Target, a quercetin dioxygenase-like cupin family protein from Actinomycetes (possibly a single domain of it): MQKTSLTALARHELEHAQNSSSGRSAKTVFGGREHALRQTLIALREGVTMGDHESPGDATVHVLSGRIELTTADASWSGWNGDLIIVPDAIHNVRALEDSVLLLTVVKKA

Starting design, a 64-residue minibinder: QPLTARDILDAVWNLLDNGGTSSEAKRLFLELFSEALASGGFKDEEEIDDAINVLYVILYMYAN

This is the structural model for those sequences.
């Protein structure tokens, strides 16, 4: 049996993001070539963006700490700790409105 | 000094932020990964596997 403290990992990865040139850090929580499910913890410094990109299809973003804004051509949404965002099927970007940590869940498609 | 997996992924993220393509990002990753591997820049196979998995997520999020 394996267990990961997302709280501890979030703190660790945010420290790395704060010290990286990209303002980002990521760590695999679950996944690999043999698994369809992939869960990645992503830390973003305030002001950092991810995208623009098309949706991978079946994906969610769980905000573990901080606050983010997800923006498409037509609308924007915010989420803070505890929120689960269903990744839209449109081109979007994610912006960290403050230092933030998210858990990205993706089901890989061929 | 050999690059770490985190250094390589930082470079990939910065390339994509500056308008690089997914193909350019894969090429950069493989090039830096090969150099780091030859220089003993990785702690173990788990670090390598994590870097590859994170690269997949980055490319999936930026463009396929």
């Amino acid at each position: 049996m394996q267990k990961t403290s997302l709280t501890a990992l979030a703190r660790h990865e945010l420290e790395h993001a704060q010290n990286s040139s990209s303002g980002r850090s990521a760590k695999t929580v679950f996944g690999g070539r043999e698994h369809a499910l992939r869960q990645t913890l992503i830390a973003l410094r305030e002001g950092v963006t991810m995208g623009d990109h098309e949706s991978p299809g079946d994906a969610t973003v769980h905000v573990l700490s901080g606050r983010i804004e997800l923006t498409t051509a037509d609308a924007s949404w915010s989420g803070w700790n505890g929120d689960l965002i269903i990744v839209p099927d449109a081109i979007h970007n994610v912006r960290a409105l403050e230092d933030s940590v998210l858990l990205l869940t993706v089901v890989k498609k061929a | 000094q050999p690059l770490t997996a985190r250094d390589i992924l930082d470079a990939v993220w910065n390339l994509l932020d500056n308008g690089g393509t997914s193909s350019e990002a894969k090429r950069l990753f493989l090039e830096l990964f090969s150099e780091a591997l030859a220089s003993g820049g990785f702690k173990d196979e788990e670090e390598i596997d994590d870097a590859i998995n994170v690269l997949y997520v980055i490319l999936y999020m930026y463009a396929n």

The site centred on target strands carrying Arg24 to Thr28, Arg38, Thr40, Met50, Leu104 and Val106, bordered by the helix bearing His16 and the loops around Ser22 and His53. The binder met it mainly through helices 1 and 3. All structures and binding outcomes were predicted, and none rested on experimental measurement. Each design was compared with the parent sequence, the best obtained up to that point, and mutations were carried forward only where stated.

D50V replaced a helix 3 aspartate that formed a salt bridge with target Lys27 and hydrogen bonds with Thr28, including its backbone. Introducing it lowered predicted affinity. No reliable binding mode emerged, plausibly because valine could supply neither the charge nor the hydrogen-bond acceptors.

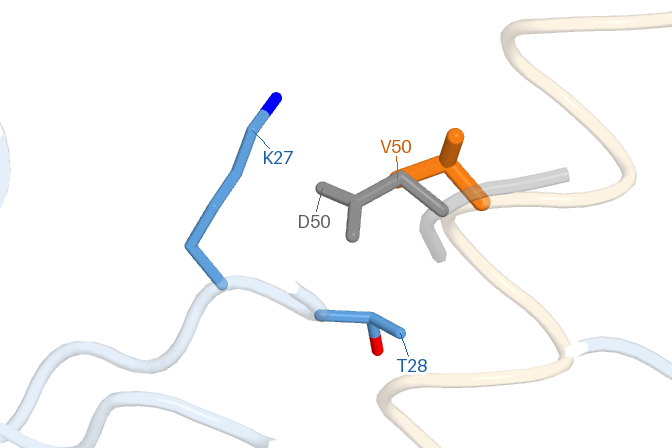
D50V beside target Lys27 and Thr28, with the old side chain in gray, the new one in orange and target residues in blue. Dashes in these pictures mark polar contacts in a single prediction; only those that persist from model to model count as bonds in the text.

W13R, M61L and Y62S were combined. Binder Trp13, in helix 1, had lain against target Arg24 to Ala26; Met61, in helix 3, against Met50, His53 and Leu104; and the loop residue Tyr62 against Met50 and Gly51. In silico, affinity fell sharply. The binder could not be placed with confidence. Loss of aromatic packing may have contributed, but no mutation was isolated.

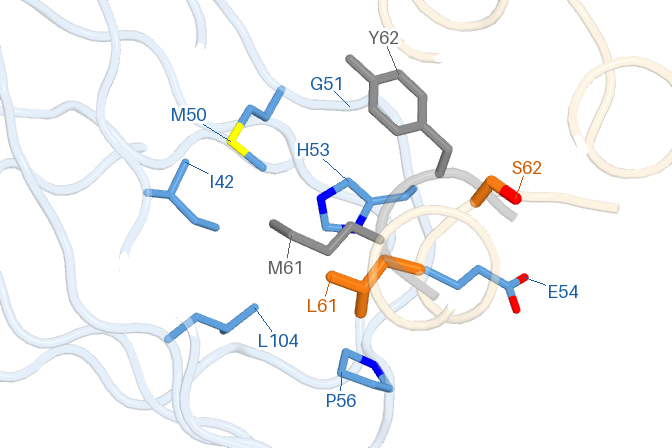
M61L and Y62S, superimposed on the parent pose, near target Met50, Gly51 and His53.

N53Q and V54A altered the middle of helix 3, where Asn53 touched target Thr28 and hydrogen-bonded to Arg38, and Val54 rested on Ala26. The modelled complex seemed more loosely bound. Its geometry was uncertain, though a longer amide or a smaller hydrophobic group could have spoiled the fit.

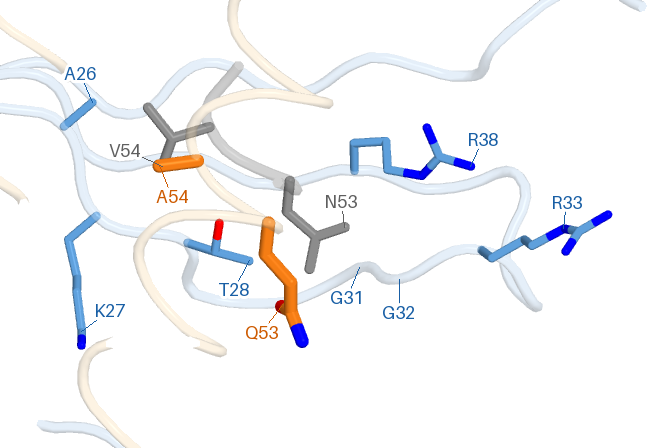
N53Q and V54A near target Ala26, Thr28 and Arg38.

Y60M changed a helix 3 tyrosine lying against target Pro56 and Val106, and A63S a loop alanine that grazed His53. Introducing the pair raised predicted affinity, and this design became the parent sequence. Binder Met60 kept both packing partners, while Ser63 lightly brushed target Asp52 to Glu54. Flexible methionine may have suited the nonpolar patch, or serine the polar edge.

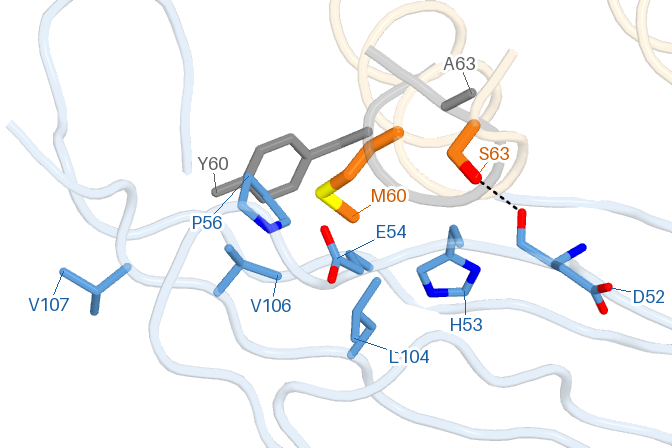
Y60M and A63S near target His53, Pro56 and Val106.

A5K lengthened a helix 1 residue that had no persistent target contact. The calculation indicated higher affinity, and the mutation joined the parent sequence. Lys5 reached the backbone of target Ala26, adding a hydrogen bond that apparently outweighed the loss of the bond from binder Asn53 to target Arg38 and of packing between binder Met61 and target Ile42.

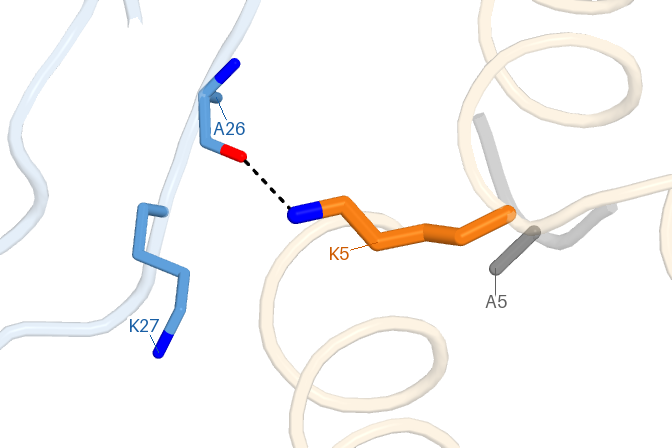
A5K beside target Ala26 and Lys27.

W13Y and D50Q replaced the tryptophan covering target Ser22 and Arg24 to Ala26 and the aspartate engaging Lys27 and Thr28. The predicted complex seemed far more loosely bound. It had no dependable pose; the smaller ring, the missing charge or both could have been responsible.

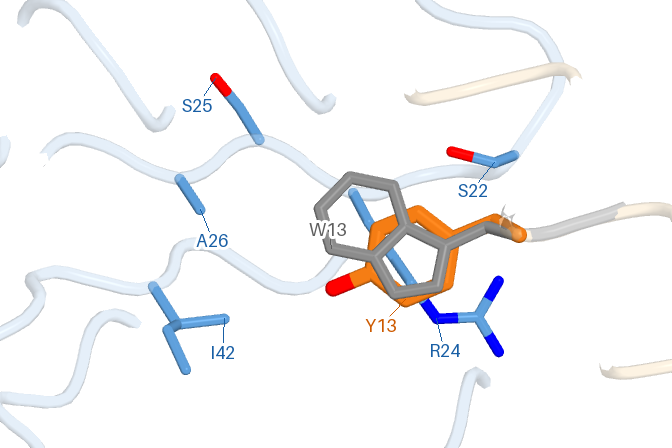
W13Y, superimposed on the parent pose, near target Ser22 and Arg24 to Ala26.

K5R, N53D and M61I changed residues that contacted, respectively, the target Ala26 backbone, Thr28, and Met50 with His53. Introducing them lowered computed affinity. Those contacts survived, and binder Asp53 added a salt bridge to target Arg38 and a bond to the Gly32 backbone, while Ile61 bonded through its backbone to His53. However, binder Trp13 lost its packing against target Ser25 and Ala26, which perhaps cost more than was gained.

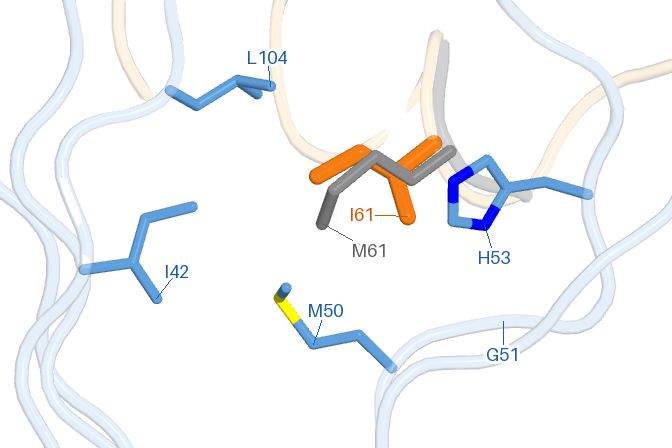
M61I near target Met50 and His53.

V57T placed a hydroxyl on a helix 3 residue that only skimmed target Thr40 and Leu104. In silico, affinity was essentially unaltered. Thr57 packed against target Thr40 and hydrogen-bonded to it, a gain possibly offset by the cost of removing water from the hydroxyl.

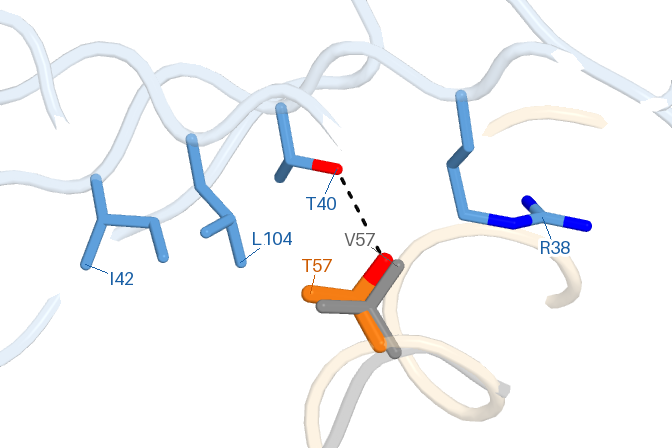
V57T near target Thr40 and Leu104.

V54E, V57S and M60Q made helix 3 more polar. Val54 had touched target Ala26 and Lys27, Val57 had skimmed Thr40 and Leu104, and Met60 had rested on Pro56. With these mutations, the modelled complex seemed much looser. No pose was well defined, consistent with a need for some hydrophobic surface on this face.

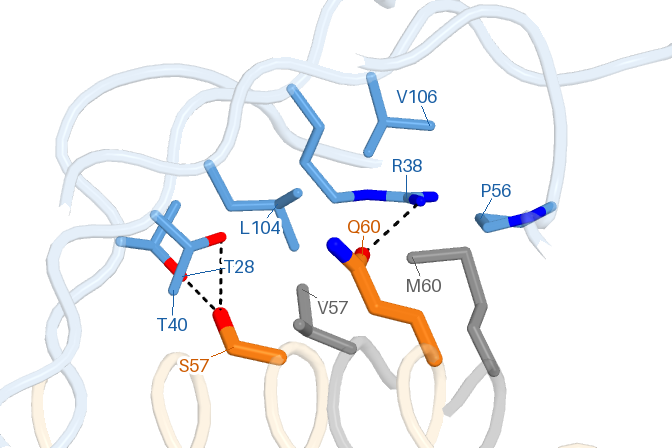
M60Q and V57S near target Thr40, Pro56 and Val106.

D50E added one methylene to the aspartate that met target Lys27 and Thr28. Introducing it greatly lowered predicted affinity. Glu50 still hydrogen-bonded to Thr28, but binder Lys5 lost its bond to target Ala26 and lay near the like-charged Lys27, which binder Val54 no longer touched. The extra length probably disturbed the neighbouring contacts.

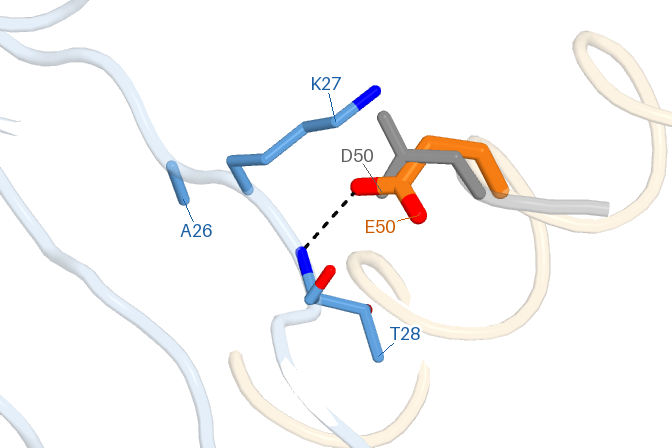
D50E beside target Ala26, Lys27 and Thr28.

W13E exchanged the indole lying across target Ser22 and Arg24 to Ala26 for a carboxylate. Computed affinity dropped steeply. The binder had no reliable placement, suggesting that a negative charge near target Arg24 could not substitute for a broad, flat ring.

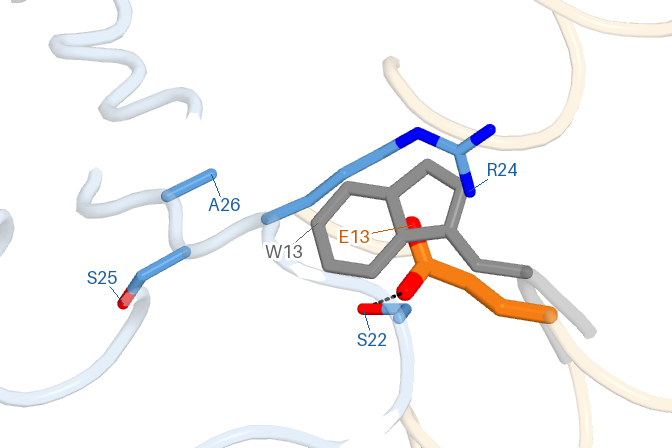
W13E near target Ser22 and Arg24 to Ala26.

N14A removed a helix 1 amide that hydrogen-bonded to target Ser21 and touched Ser22. The predicted complex seemed about as tightly bound. Ala14 made no lasting contact, but new hydrogen bonds from binder Asp10 to target Ser21 and from binder Asn53 to target Arg38 may have compensated.

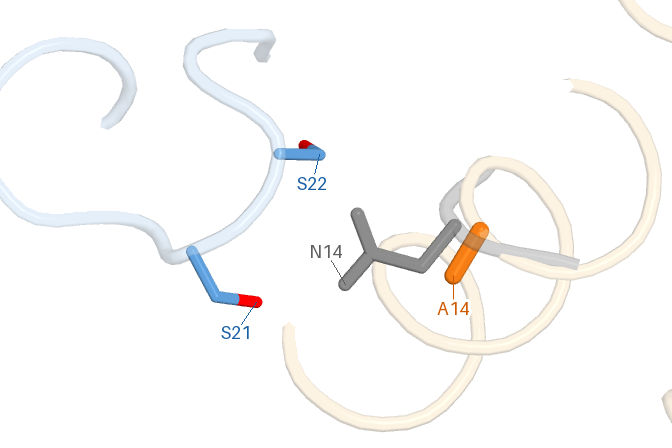
N14A beside target Ser21 and Ser22.

D50H substituted an imidazole for the carboxylate bonded to target Thr28 beside Lys27. Introducing it reduced expected affinity considerably. The binding mode was unresolved; a bulkier, largely neutral ring presumably could not reproduce the aspartate's interactions.

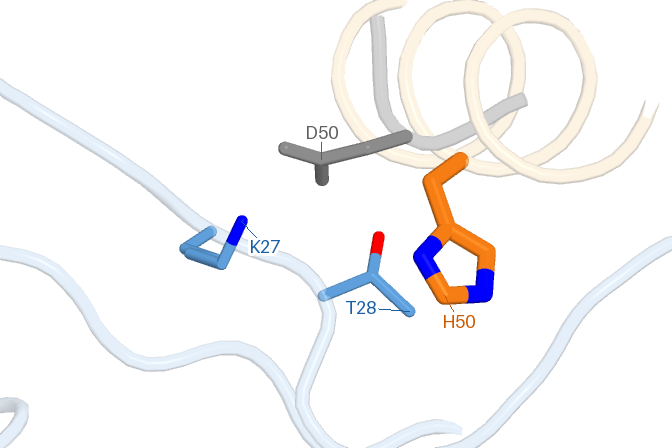
D50H beside target Lys27 and Thr28.

D50G deleted the same side chain from its place against target Lys27 and Thr28. In silico, affinity was much lower. Gly50 bonded to Thr28 only through its backbone, and binder Lys5 sat close to target Lys27. Contacts gained by binder Asn53 and Tyr62 did not rescue the design, perhaps because the aspartate had also eased repulsion between the lysines.

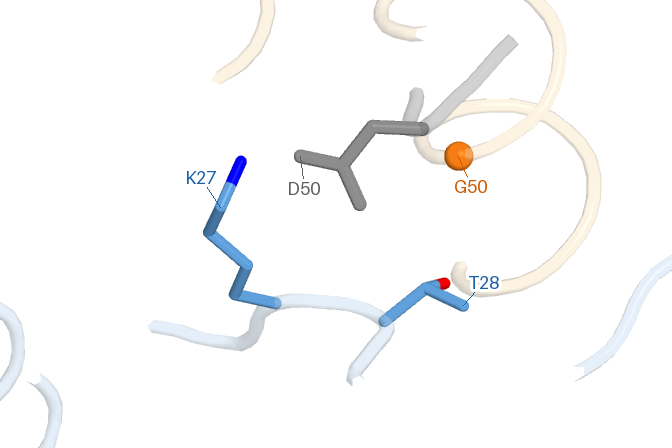
D50G beside target Lys27 and Thr28.

K5I, D10Q and M61T altered the lysine bonded to target Ala26, a helix 1 aspartate bonded to Ser20 and Ser22, and the methionine against Met50 and His53. The computed complex seemed far less tightly bound. Without a trustworthy pose, the effect could not be apportioned among these three regions.

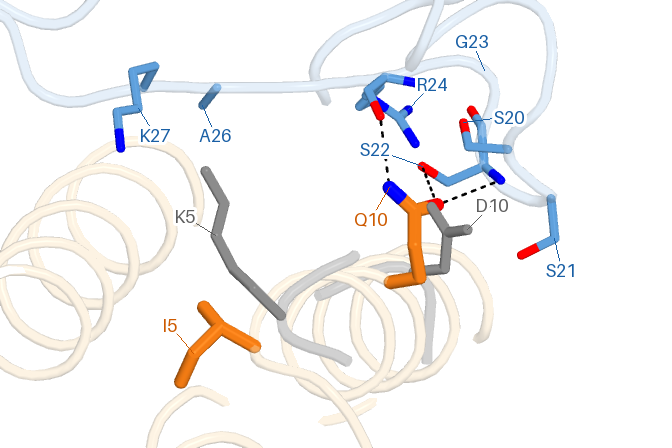
D10Q and K5I near target Ser20, Ser22 and Ala26.

D50T and V54E moved the acidic group one turn along helix 3. Asp50 had engaged target Lys27 and Thr28, and Val54 had touched Ala26 and Lys27. Introducing both strongly lowered predicted affinity. Glu54 took over the hydrogen bonds to Thr28, which Thr50 merely touched, while binder Lys5 lost its bond to target Ala26 and neared Lys27. Bonding to Thr28 thus appeared insufficient when the surrounding arrangement changed.

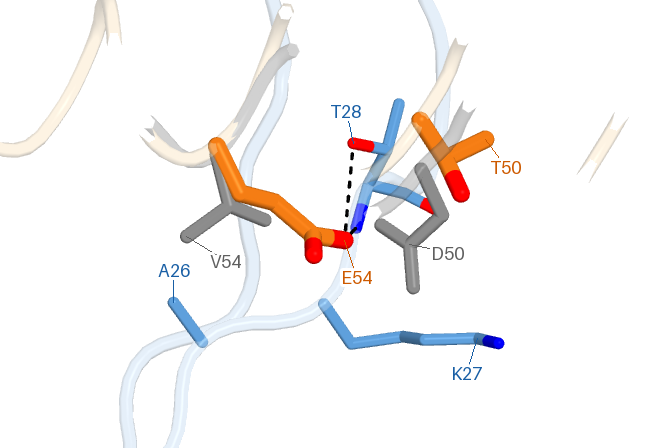
V54E and D50T beside target Ala26, Lys27 and Thr28.

R6V, N53S and M60Q changed a helix 1 arginine that packed against and hydrogen-bonded to target His16, along with the residues resting on Thr28 and Pro56. The calculation indicated lower affinity. All three kept their packing partners and Gln60 bonded to the target Pro56 backbone, but Val6 could not hydrogen-bond to His16, one possible cause among several.

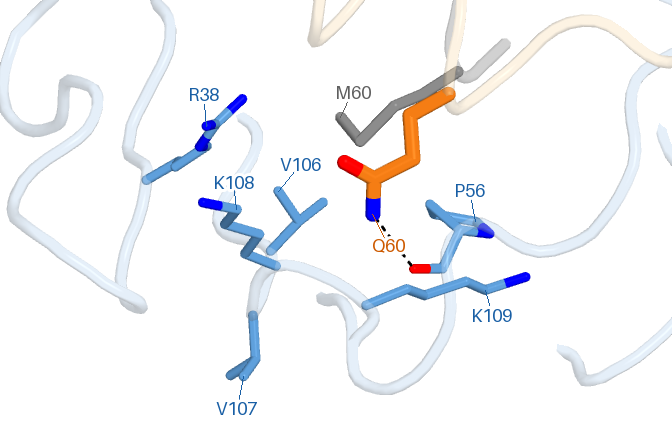
M60Q near target Pro56, Val106 and Lys108.

N53Y put an aromatic ring in place of the asparagine touching target Thr28. With it, the modelled complex seemed more loosely bound. Tyr53 lay against target Thr28 and Gly32, so the contacts offered no clear explanation.

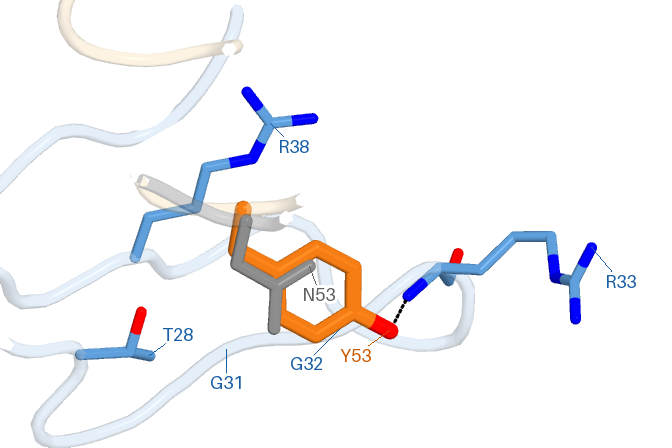
N53Y near target Thr28, Gly32 and Arg38.

E35Q, Y56E and M61L were combined. Glu35, in helix 2, had no stable target contact; Tyr56, in helix 3, leaned on target Arg38; and Met61 met Met50 and His53. Introducing them greatly raised predicted affinity, and all three were retained. Glu56 formed salt bridges with target Arg38 and Lys108. Leu61 packed against target Met50 and Pro56 and made a main-chain hydrogen bond with the Asp52 backbone, while Gln35 still had no stable contact. Binder Asn53 exchanged its packing for hydrogen bonds to target Thr28, Arg38 and the Gly32 backbone. Charge complementarity was a likely contributor, although none of the mutations was tested alone.

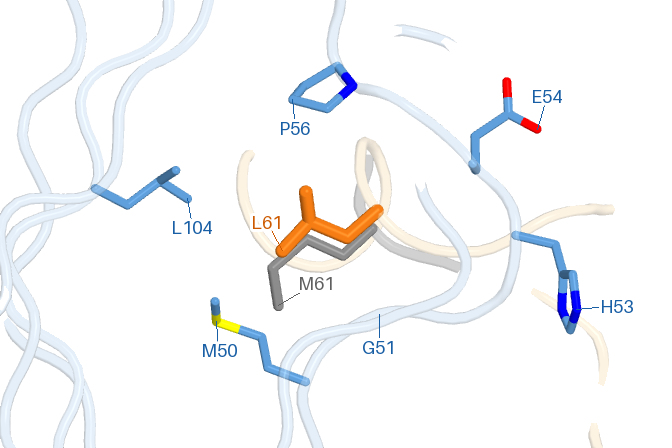
M61L near target Met50, His53 and Pro56.

The best design overall carried A5K, E35Q, Y56E, Y60M, M61L and A63S. It was predicted to bind far more tightly than the starting design, through a confidently modelled interface.

Final sequence: QPLTKRDILDAVWNLLDNGGTSSEAKRLFLELFSQALASGGFKDEEEIDDAINVLEVILMLYSN

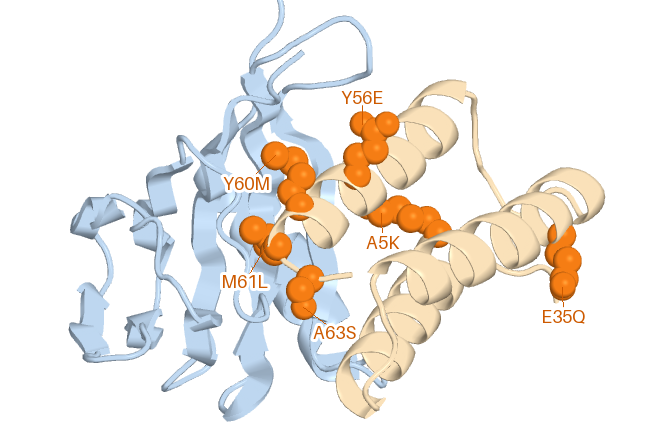
The final complex, with the target in pale blue, the binder in pale orange and side chains differing from the start as orange spheres.

The predictions favored a binder anchored along target Arg24 to Thr28 by a broad aromatic residue, Trp13, and a short acidic one, Asp50. In helix 1, they favored Lys5 reaching the target Ala26 backbone, with Arg6, Asp10 and Asp17 making polar contacts to target His16, Ser22 and Arg24, respectively. In helix 3, the favored combination placed Asn53 among hydrogen-bond partners, acidic Glu56 at target Arg38 and Lys108, and nonpolar Val54, Met60 and Leu61 against target Ala26, Pro56 and Met50. Binder positions 14 and 57 tolerated alanine and threonine, respectively. The predictions argued against replacing binder Asp50, even with glutamate, giving up Trp13, putting a bulky ring at position 53, making several nonpolar helix 3 contacts polar at once, or letting binder Lys5 crowd target Lys27.